# A minibinder against holo-ACP synthase

The target is holo-ACP synthase from Streptomycetaceae: MTSTAAMPKRRWNTLPTPHGEAAEMGPAHVGVDLVPLARARALVEPERAPVLRKMLTTAEYEQCTVTGRPDCEGVAGRLAAKEAVFKALRTSGRTLCWHEIEILTDAGGRPQVRLHGWTARHAATQGIAHIDVSITHDDPCAIAVALCTSEAPRLSGAASP

The starting design is a 78-residue minibinder: DDDDDDDDDDELLRRVRALLLRLGLDVPEEDLYIEDGKVVFRARDAYGRERTYYANIDPSDDDDVIYAFLNIQAEYGR

Computed backbone of the complex, before any changes:
């Protein structure tokens, strides 16, 4: 019975701002999705290429392609990421338009999210400033988590000291 | 004025409606239309929630491609 109140407090939910003064965080939303690898295996068959191209942009398709064929794990990860991002955007009543959420890997191997079309306009209307996504896969599935964050609006004319 | 574009749209919507019926989705004609070059339909998902599906389907797409794509859309949000 040596429990103490000395455990340090943590500031897990505090995010830094780039402007040198603390700003309140705007809304943050999380989405998660899981895609079975078996579904991706079906989609990477050559006869299914037209279907997969309705779900992946040309750039995504190229990044998933290994030795002339789409890679099952890369495909599953991107599909999970698109769905996770879509859930985090909190659209009401509409379904995912696959090409409008583009997941591309940068030179460091990290997934980056780009929005297009109606989905990009919706995110702008919601004040979304940043979208992060993390992807992992292990048989039998891929899982992705997305975080959409907004910046709090600044008060007009509040710069006077 | 030529109505061929409207006839092509009506034909595509007929094809899509028939394929949706095969998937178990009986979508009324008023809930199936084309908006900005995309097929839009309203249906209840597997959880009973009313959803608006927004699909990039062209008249040039084969029915088997459309069917497979719609089947994937129906499984969305498991």
């Amino acid at each position: 019975m040596t429990s103490t109140a000395a455990m340090p407090k943590r500031r897990w939910n505090t995010l830094p701002t780039p402007h040198g003064e603390a700003a309140e965080m705007g809304p943050a939303h999380v989405g998660v999705d899981l895609v079975p690898l078996a579904r991706a295996r079906a989609l990477v068959e050559p006869e299914r290429a037209p279907v997969l191209r309705k779900m992946l942009t040309t750039a995504e398709y190229e990044q998933c392609t290994v030795t002339g064929r789409p890679d099952c794990e890369g495909v599953a990860g991107r599909l999970a990421a698109k769905e996770a991002v879509f859930k985090a955007l909190r659209t009401s009543g509409r379904t995912l338009c696959w090409h409008e959420i583009e997941i591309l890997t940068d030179a460091g191997g990290r997934p980056q999210v780009r929005l297009h079309g109606w989905t990009a306009r919706h995110a702008a209307t919601q004040g979304i400033a940043h979208i992060d996504v993390s992807i992992t896969h292990d048989d039998p599935c891929a899982i992705a988590v997305a975080l959409c964050t907004s910046e709090a609006p600044r008060l007009s004319g509040a710069a006077s000291p | 004025d030529d109505d061929d574009d409207d006839d092509d749209d009506d034909e595509l919507l007929r094809r899509v409606r028939a394929l949706l019926l095969r998937l178990g989705l009986d979508v009324p004609e008023e809930d199936l239309y084309i908006e900005d070059g995309k097929v839009v339909f309203r249906a209840r998902d597997a959880y009973g929630r009313e959803r608006t599906y927004y699909a990039n389907i062209d008249p040039s797409d084969d029915d088997d491609v459309i069917y497979a794509f719609l089947n994937i859309q129906a499984e969305y949000g498991r």

The site on the target combines helical residues, including R39, R48, K54, M55, E83 and W98, with a loop running from G93 to C97. It offers charges, nonpolar surface and exposed backbone. The starting binder lays its third strand along the loop and its second helix against target P50, K54, M55 and W98.

None of these binders has been made or assayed, so all structures and outcomes are computed. Each design carries substitutions in the binder and is compared with the running best, initially the starting design.

## 1. V65I, I72L and E75D

With V65I, I72L and E75D, the design ranks lower and is set aside. In the binder's second helix, V65 rests on target P50 and K54, and I72 on target M55; neither replacement keeps a steady contact. Position 75 trades a glancing approach to target R39 for one to R94. The binder also docks differently, so the lost packing cannot be traced to one substitution.

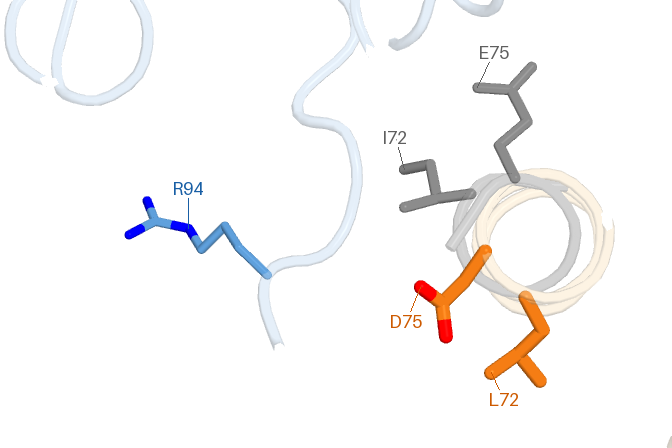
I72L and E75D near target R94, with the old binder laid onto the new pose; old side chains are gray, new ones orange and target residues blue. The close-ups each come from a single predicted structure, whose polar contacts are dashed; the text counts only contacts that most of the models share.

## 2. A46R and Y76F

A46R and Y76F together are predicted to boost binding, and this design becomes the running best. Binder loop position 46 makes no lasting contact as either residue. In the tail beyond the second helix, Y76 lies against target E83, whereas F76 reaches V35, R39 and W98 as well. Shedding the hydroxyl may let the ring settle among these side chains, although an indirect contribution from R46 remains possible.

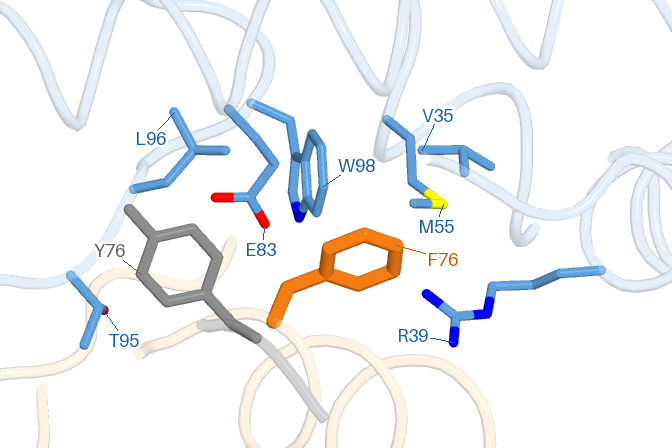
Y76F among target V35, R39, M55, E83 and W98.

## 3. D61W, A68G and Q73L

Combining D61W, A68G and Q73L is expected to hurt greatly. No reliable pose emerges, and the running best stands. Binder D61, in the loop before the second helix, forms a salt bridge with target K54, and binder Q73 hydrogen-bonds to target W98. Tryptophan and leucine cannot reproduce these interactions. A68 only grazes target R48 and V51, but glycine there may loosen the helix.

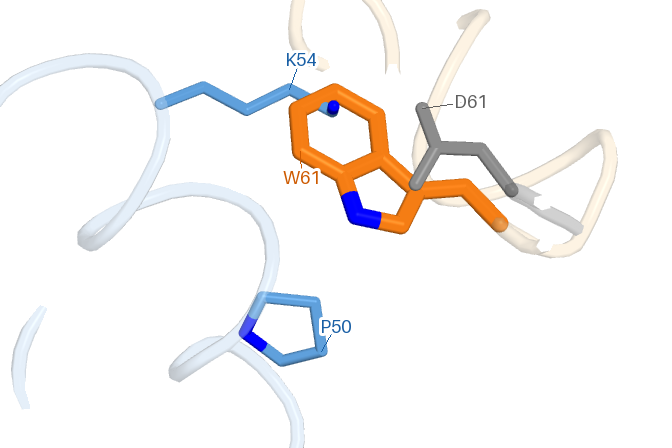
D61W near target P50 and K54, with the variant laid onto the earlier pose.

## 4. K38F, Y53W and N56P

The modelled interaction gets stronger with K38F, Y53W and N56P, and all three are carried forward. On the binder's strands, F38 still meets target C97 and W53 still meets T95, perhaps giving that loop broader nonpolar cover. Binder P56 keeps the backbone hydrogen bond to target K54 and adds packing against it. Binder T52 gains contact with target R94 and gives up a hydrogen bond to T95, though the strand stays paired. No single substitution can be credited.

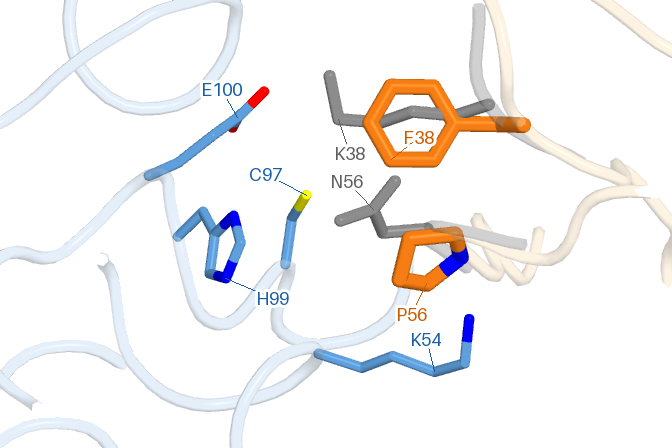
N56P and K38F with target K54, C97, H99 and E100.

## 5. Y54L and P56A

Y54L with P56A ranks far lower and is discarded. Binder Y54, on the third strand, lies against target R94, and binder P56 against target K54. Leucine lacks a flat face to offer arginine, and alanine lacks proline's restraint on the loop. Either loss could matter, but the complex is too uncertain to show which.

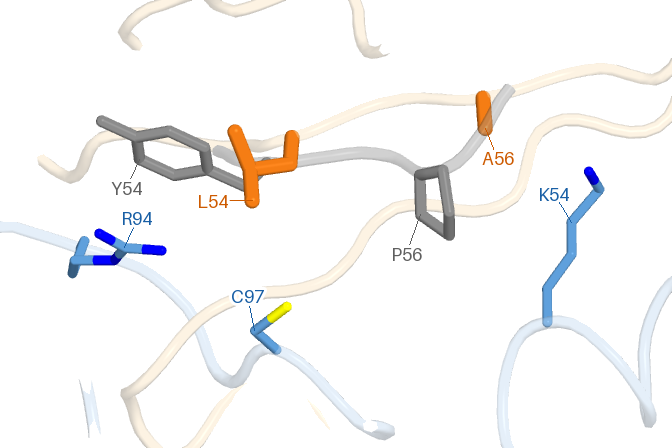
Y54L and P56A near target K54, R94 and C97, with the variant laid onto the earlier pose.

## 6. Y54A, Q73E and F76P

Y54A, Q73E and F76P are predicted to diminish binding sharply, so none is kept. Binder A54 only brushes the target loop, and P76 loses the phenyl ring's contacts, which in the running best include target M55. Binder E73 still bonds to target W98 but not to the L96 backbone, plausibly because a carboxylate cannot donate a hydrogen bond as an amide does. Binder R78 gains a salt bridge to target E83, while binder D64 loses its bridge to target R48.

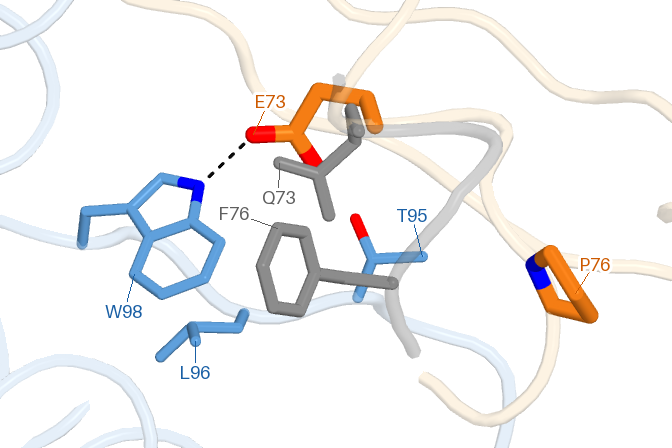
F76P and Q73E near target T95, L96 and W98, with the old binder laid onto the new pose.

## 7. I57D, F76M and R78E

The design carrying I57D, F76M and R78E is expected to be a much weaker binder and is dropped. Binder M76 retains target R39, E83 and W98 but misses V35 and M55, suggesting that a flexible chain fills this space less well than a ring. Binder D57 loses isoleucine's faint touch on target K54, while the terminal E78 settles against target K87. Binder P56 and G77 lose their backbone hydrogen bonds, and binder D64 its salt bridge.

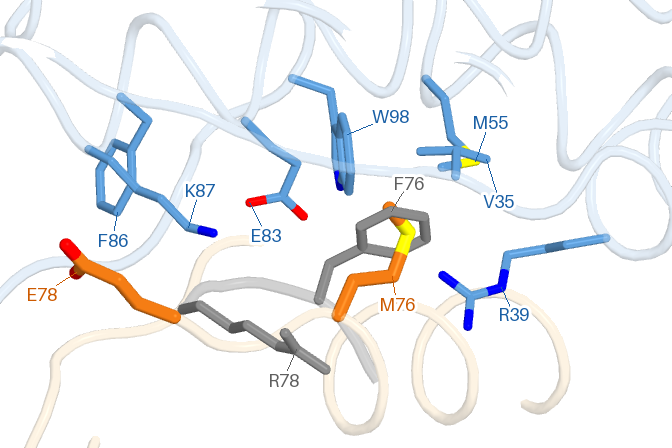
F76M and R78E with target V35, R39, M55, E83, K87 and W98.

## 8. I57V, I72V and G77A

I57V, I72V and G77A leave predicted binding about the same, and the running best is retained. Binder position 57 still only grazes target K54. The shorter V72 keeps target M55 but loses L43, and A77 lacks glycine's backbone hydrogen bond to target E83. Meanwhile binder F76 picks up target L79. The lost contacts may be minor, or the new one may offset them.

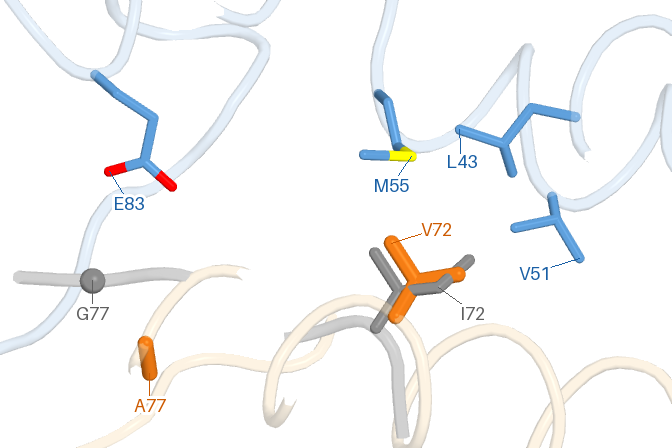
I72V and G77A with target L43, V51, M55 and E83.

## 9. R49K and D64M

R49K and D64M are expected to hurt badly and are not adopted. The design has no dependable pose. Binder R49, on the third strand, has no steady partner, and lysine preserves its charge. D64M removes the helix carboxylate that pairs with target R48, making it the likelier cause, though the two changes are not separated.

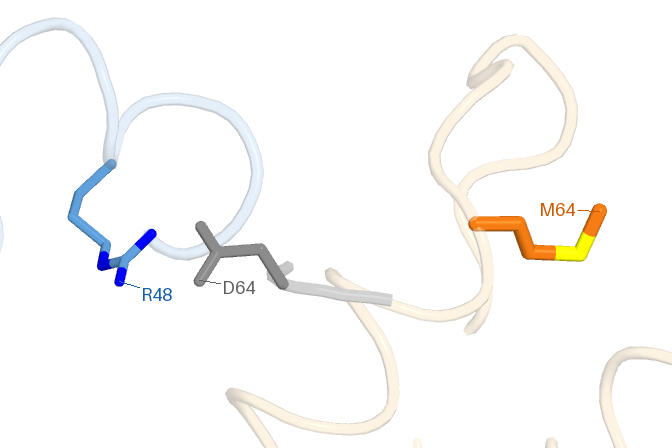
D64M near target R48, with the variant laid onto the earlier pose.

## 10. R51D and D61S

With R51D and D61S, the design ranks much lower, leaving the running best in place. Binder R51 lies along target G93 and R94 and hydrogen-bonds to the R94 backbone; aspartate is shorter and cannot donate that bond. Serine at binder position 61 has no charge to pair with target K54. Both losses are plausible causes, but the model cannot place this binder with confidence.

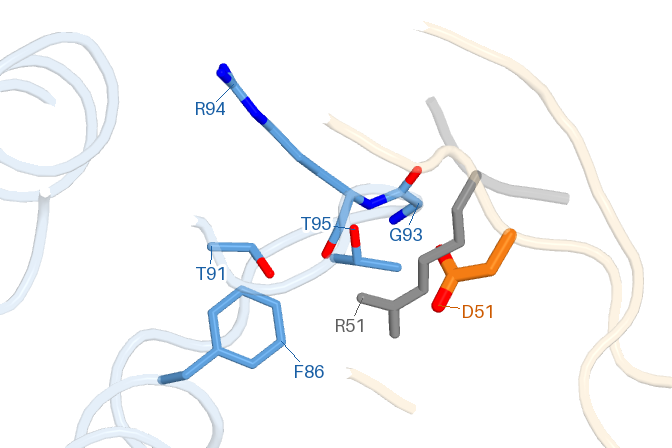
R51D with target F86, T91, G93, R94 and T95.

## 11. Y54V, Q73F and G77I

The modelled interaction gets much weaker with Y54V, Q73F and G77I, which are all rejected. Binder V54 keeps contact with target R94 and adds a backbone hydrogen bond to T95. Binder F73 and I77 both press against target T95, and F73 also meets W98. However, the binder's hydrogen bonds to target L96, W98 and E83 disappear, along with its salt bridge to R48. Added nonpolar contact apparently fails to replace these polar links.

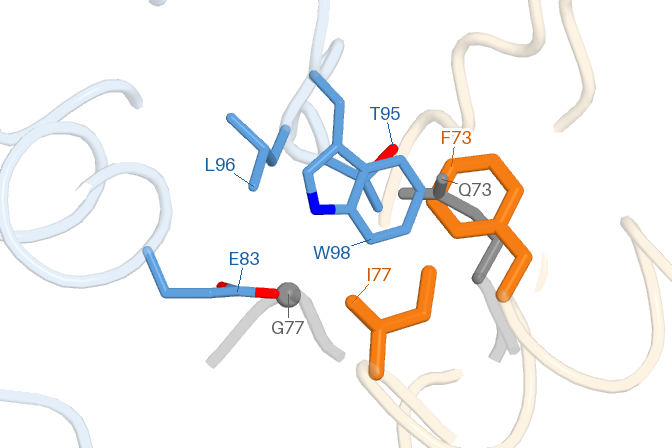
Q73F and G77I with target E83, T95, L96 and W98.

## 12. V65M, Q73T and F76T

V65M, Q73T and F76T are predicted to diminish binding greatly and go no further. Binder M65 extends from target P50 to V51 and K54, and binder D58 gains a salt bridge to that lysine. Binder T73 bonds to target W98 but no longer to L96. Binder T76 hydrogen-bonds to target E83 yet gives up V35 and M55. The threonines are probably too short to do the work of the residues they replace.

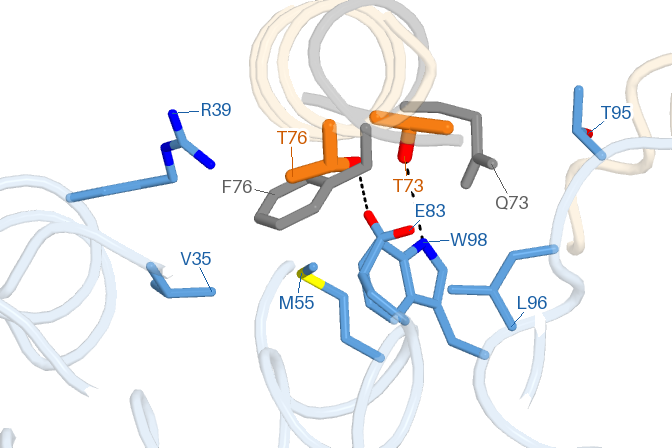
F76T and Q73T with target V35, R39, M55, E83, L96 and W98.

## 13. R51K, D61G and F69Y

R51K, D61G and F69Y are expected to yield a far weaker binder, and the running best is unchanged. In the helix, Y69 keeps phenylalanine's contacts with target K54, M55 and W98 and adds V51. Binder K51 still follows the target loop but lacks the bond to the R94 backbone. Binder G61 forfeits the salt bridge to target K54, and binder P56 and D64 lose their polar links too. These losses offer a readier explanation than the added hydroxyl.

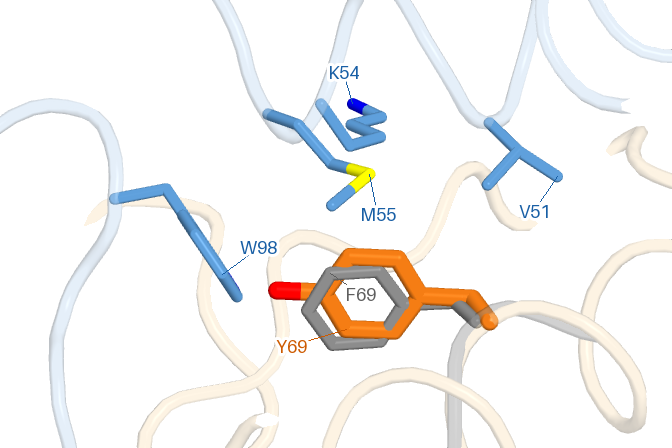
F69Y with target V51, K54, M55 and W98.

## 14. T52H and Q73L

The pair T52H and Q73L ranks far lower and is set aside. Binder H52 preserves the strand's backbone pairing with target G93 and T95, though not threonine's packing on R94. Binder L73 touches target W98 but cannot hydrogen-bond to it or to L96. The binder's bonds to target R48 and E83 also lapse. Since the strand stays paired, suspicion falls mainly on the missing glutamine amide.

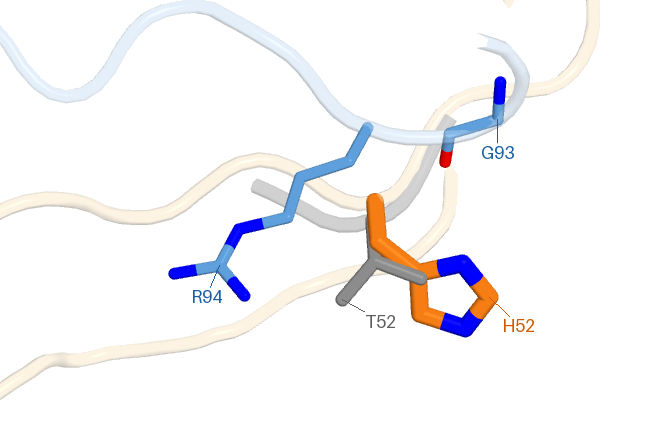
T52H beside target G93 and R94.

## 15. D61L, D64E and Q73R

D61L, D64E and Q73R are expected to hurt severely and are not retained. The binder's placement becomes uncertain. Leucine removes the charge facing target K54, while glutamate keeps the charge facing target R48 but lengthens its reach. Arginine at binder position 73 can donate hydrogen bonds, but it may be too long for the space by target L96 and W98 and is a poor acceptor.

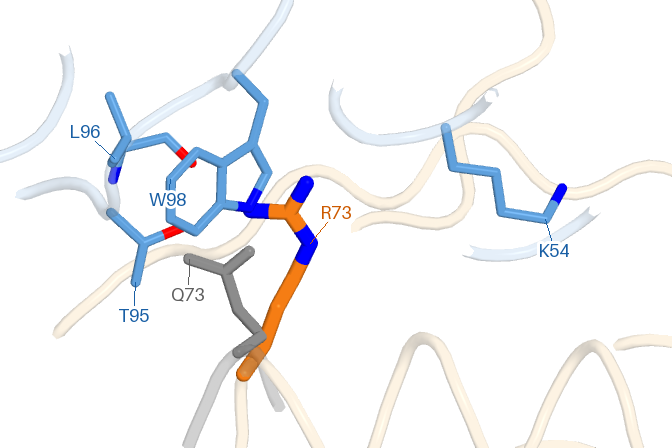
Q73R near target K54, T95, L96 and W98, with the variant laid onto the earlier pose.

## 16. F38A and G77K

The modelled interaction weakens sharply with F38A and G77K, so both are discarded. Binder A38 no longer reaches target C97. Binder K77 merely skims target E83 and F86, losing the backbone hydrogen bond without forming a salt bridge. That bond is also absent in design 8 at no evident cost, so the uncovered C97 or the bulk of lysine is the more likely explanation.

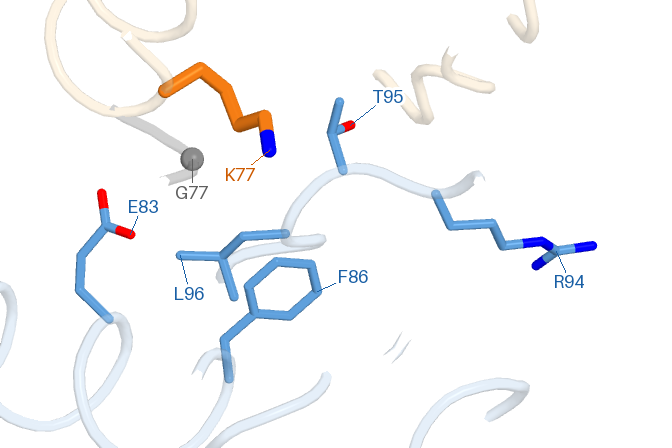
G77K with target E83, F86, R94, T95 and L96.

## 17. D61Y and F76E

D61Y and F76E are predicted to diminish binding drastically, and neither is kept. No trustworthy pose is found. Tyrosine removes the salt bridge to target K54. Glutamate would replace a well-packed ring with a negative charge near target E83, where repulsion and lost nonpolar contact could outweigh any attraction to target R39.

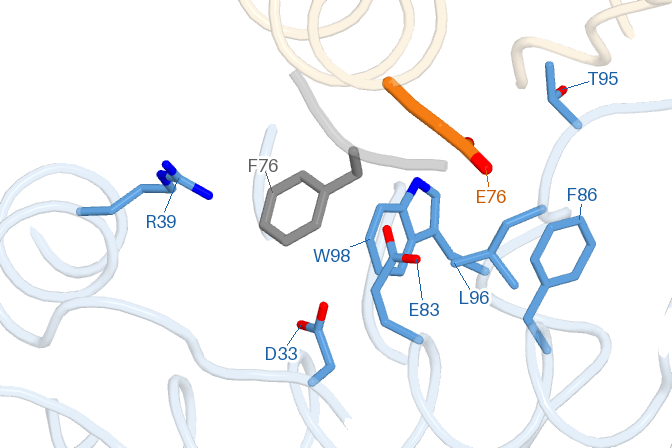
F76E near target D33, R39, E83, F86 and W98, with the variant laid onto the earlier pose.

## What this target wants from a binder

The best overall is design 4, which carries K38F, A46R, Y53W, N56P and Y76F. It ranks far above the start and has a confidently predicted interface.

Its sequence is: DDDDDDDDDDELLRRVRALLLRLGLDVPEEDLYIEDGFVVFRARDRYGRERTWYAPIDPSDDDDVIYAFLNIQAEFGR

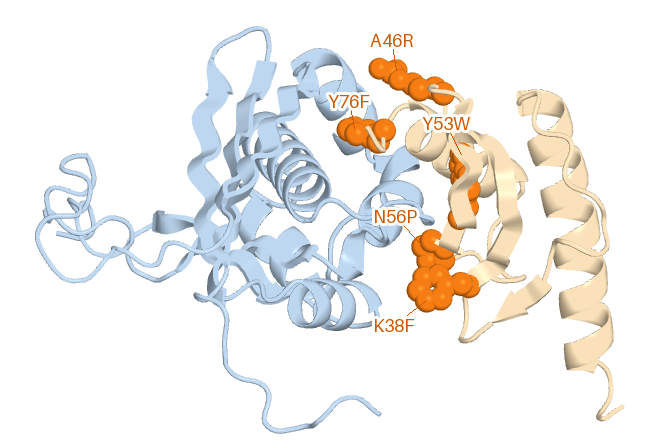
The whole final complex, with the target pale blue, the binder pale orange and side chains that differ from the start as orange spheres.

Because substitutions come in groups, the preferences at individual positions are inferences. Along the target loop, the predictions favor a binder strand paired through T52 with target G93 and T95, with binder R51 bonding to the R94 backbone. Aromatic side chains at binder positions 38, 53 and 54 cover target C97, T95 and R94, respectively, and binder P56 rests against target K54.

Across the target's helices, they favor nonpolar packing from binder V65, F69 and I72, with valine apparently tolerated at 72. Phenylalanine suits binder position 76, among target V35, R39, M55, E83 and W98. The favored polar residues are glutamine at binder position 73, bridging target L96 and W98, and aspartates at 61 and 64, facing target K54 and R48.

The predictions argue against removing those charges, replacing the glutamine, giving up the ring at binder position 54 or 76, or putting a bulky residue at 77. New contacts elsewhere do not rescue the designs that make these changes.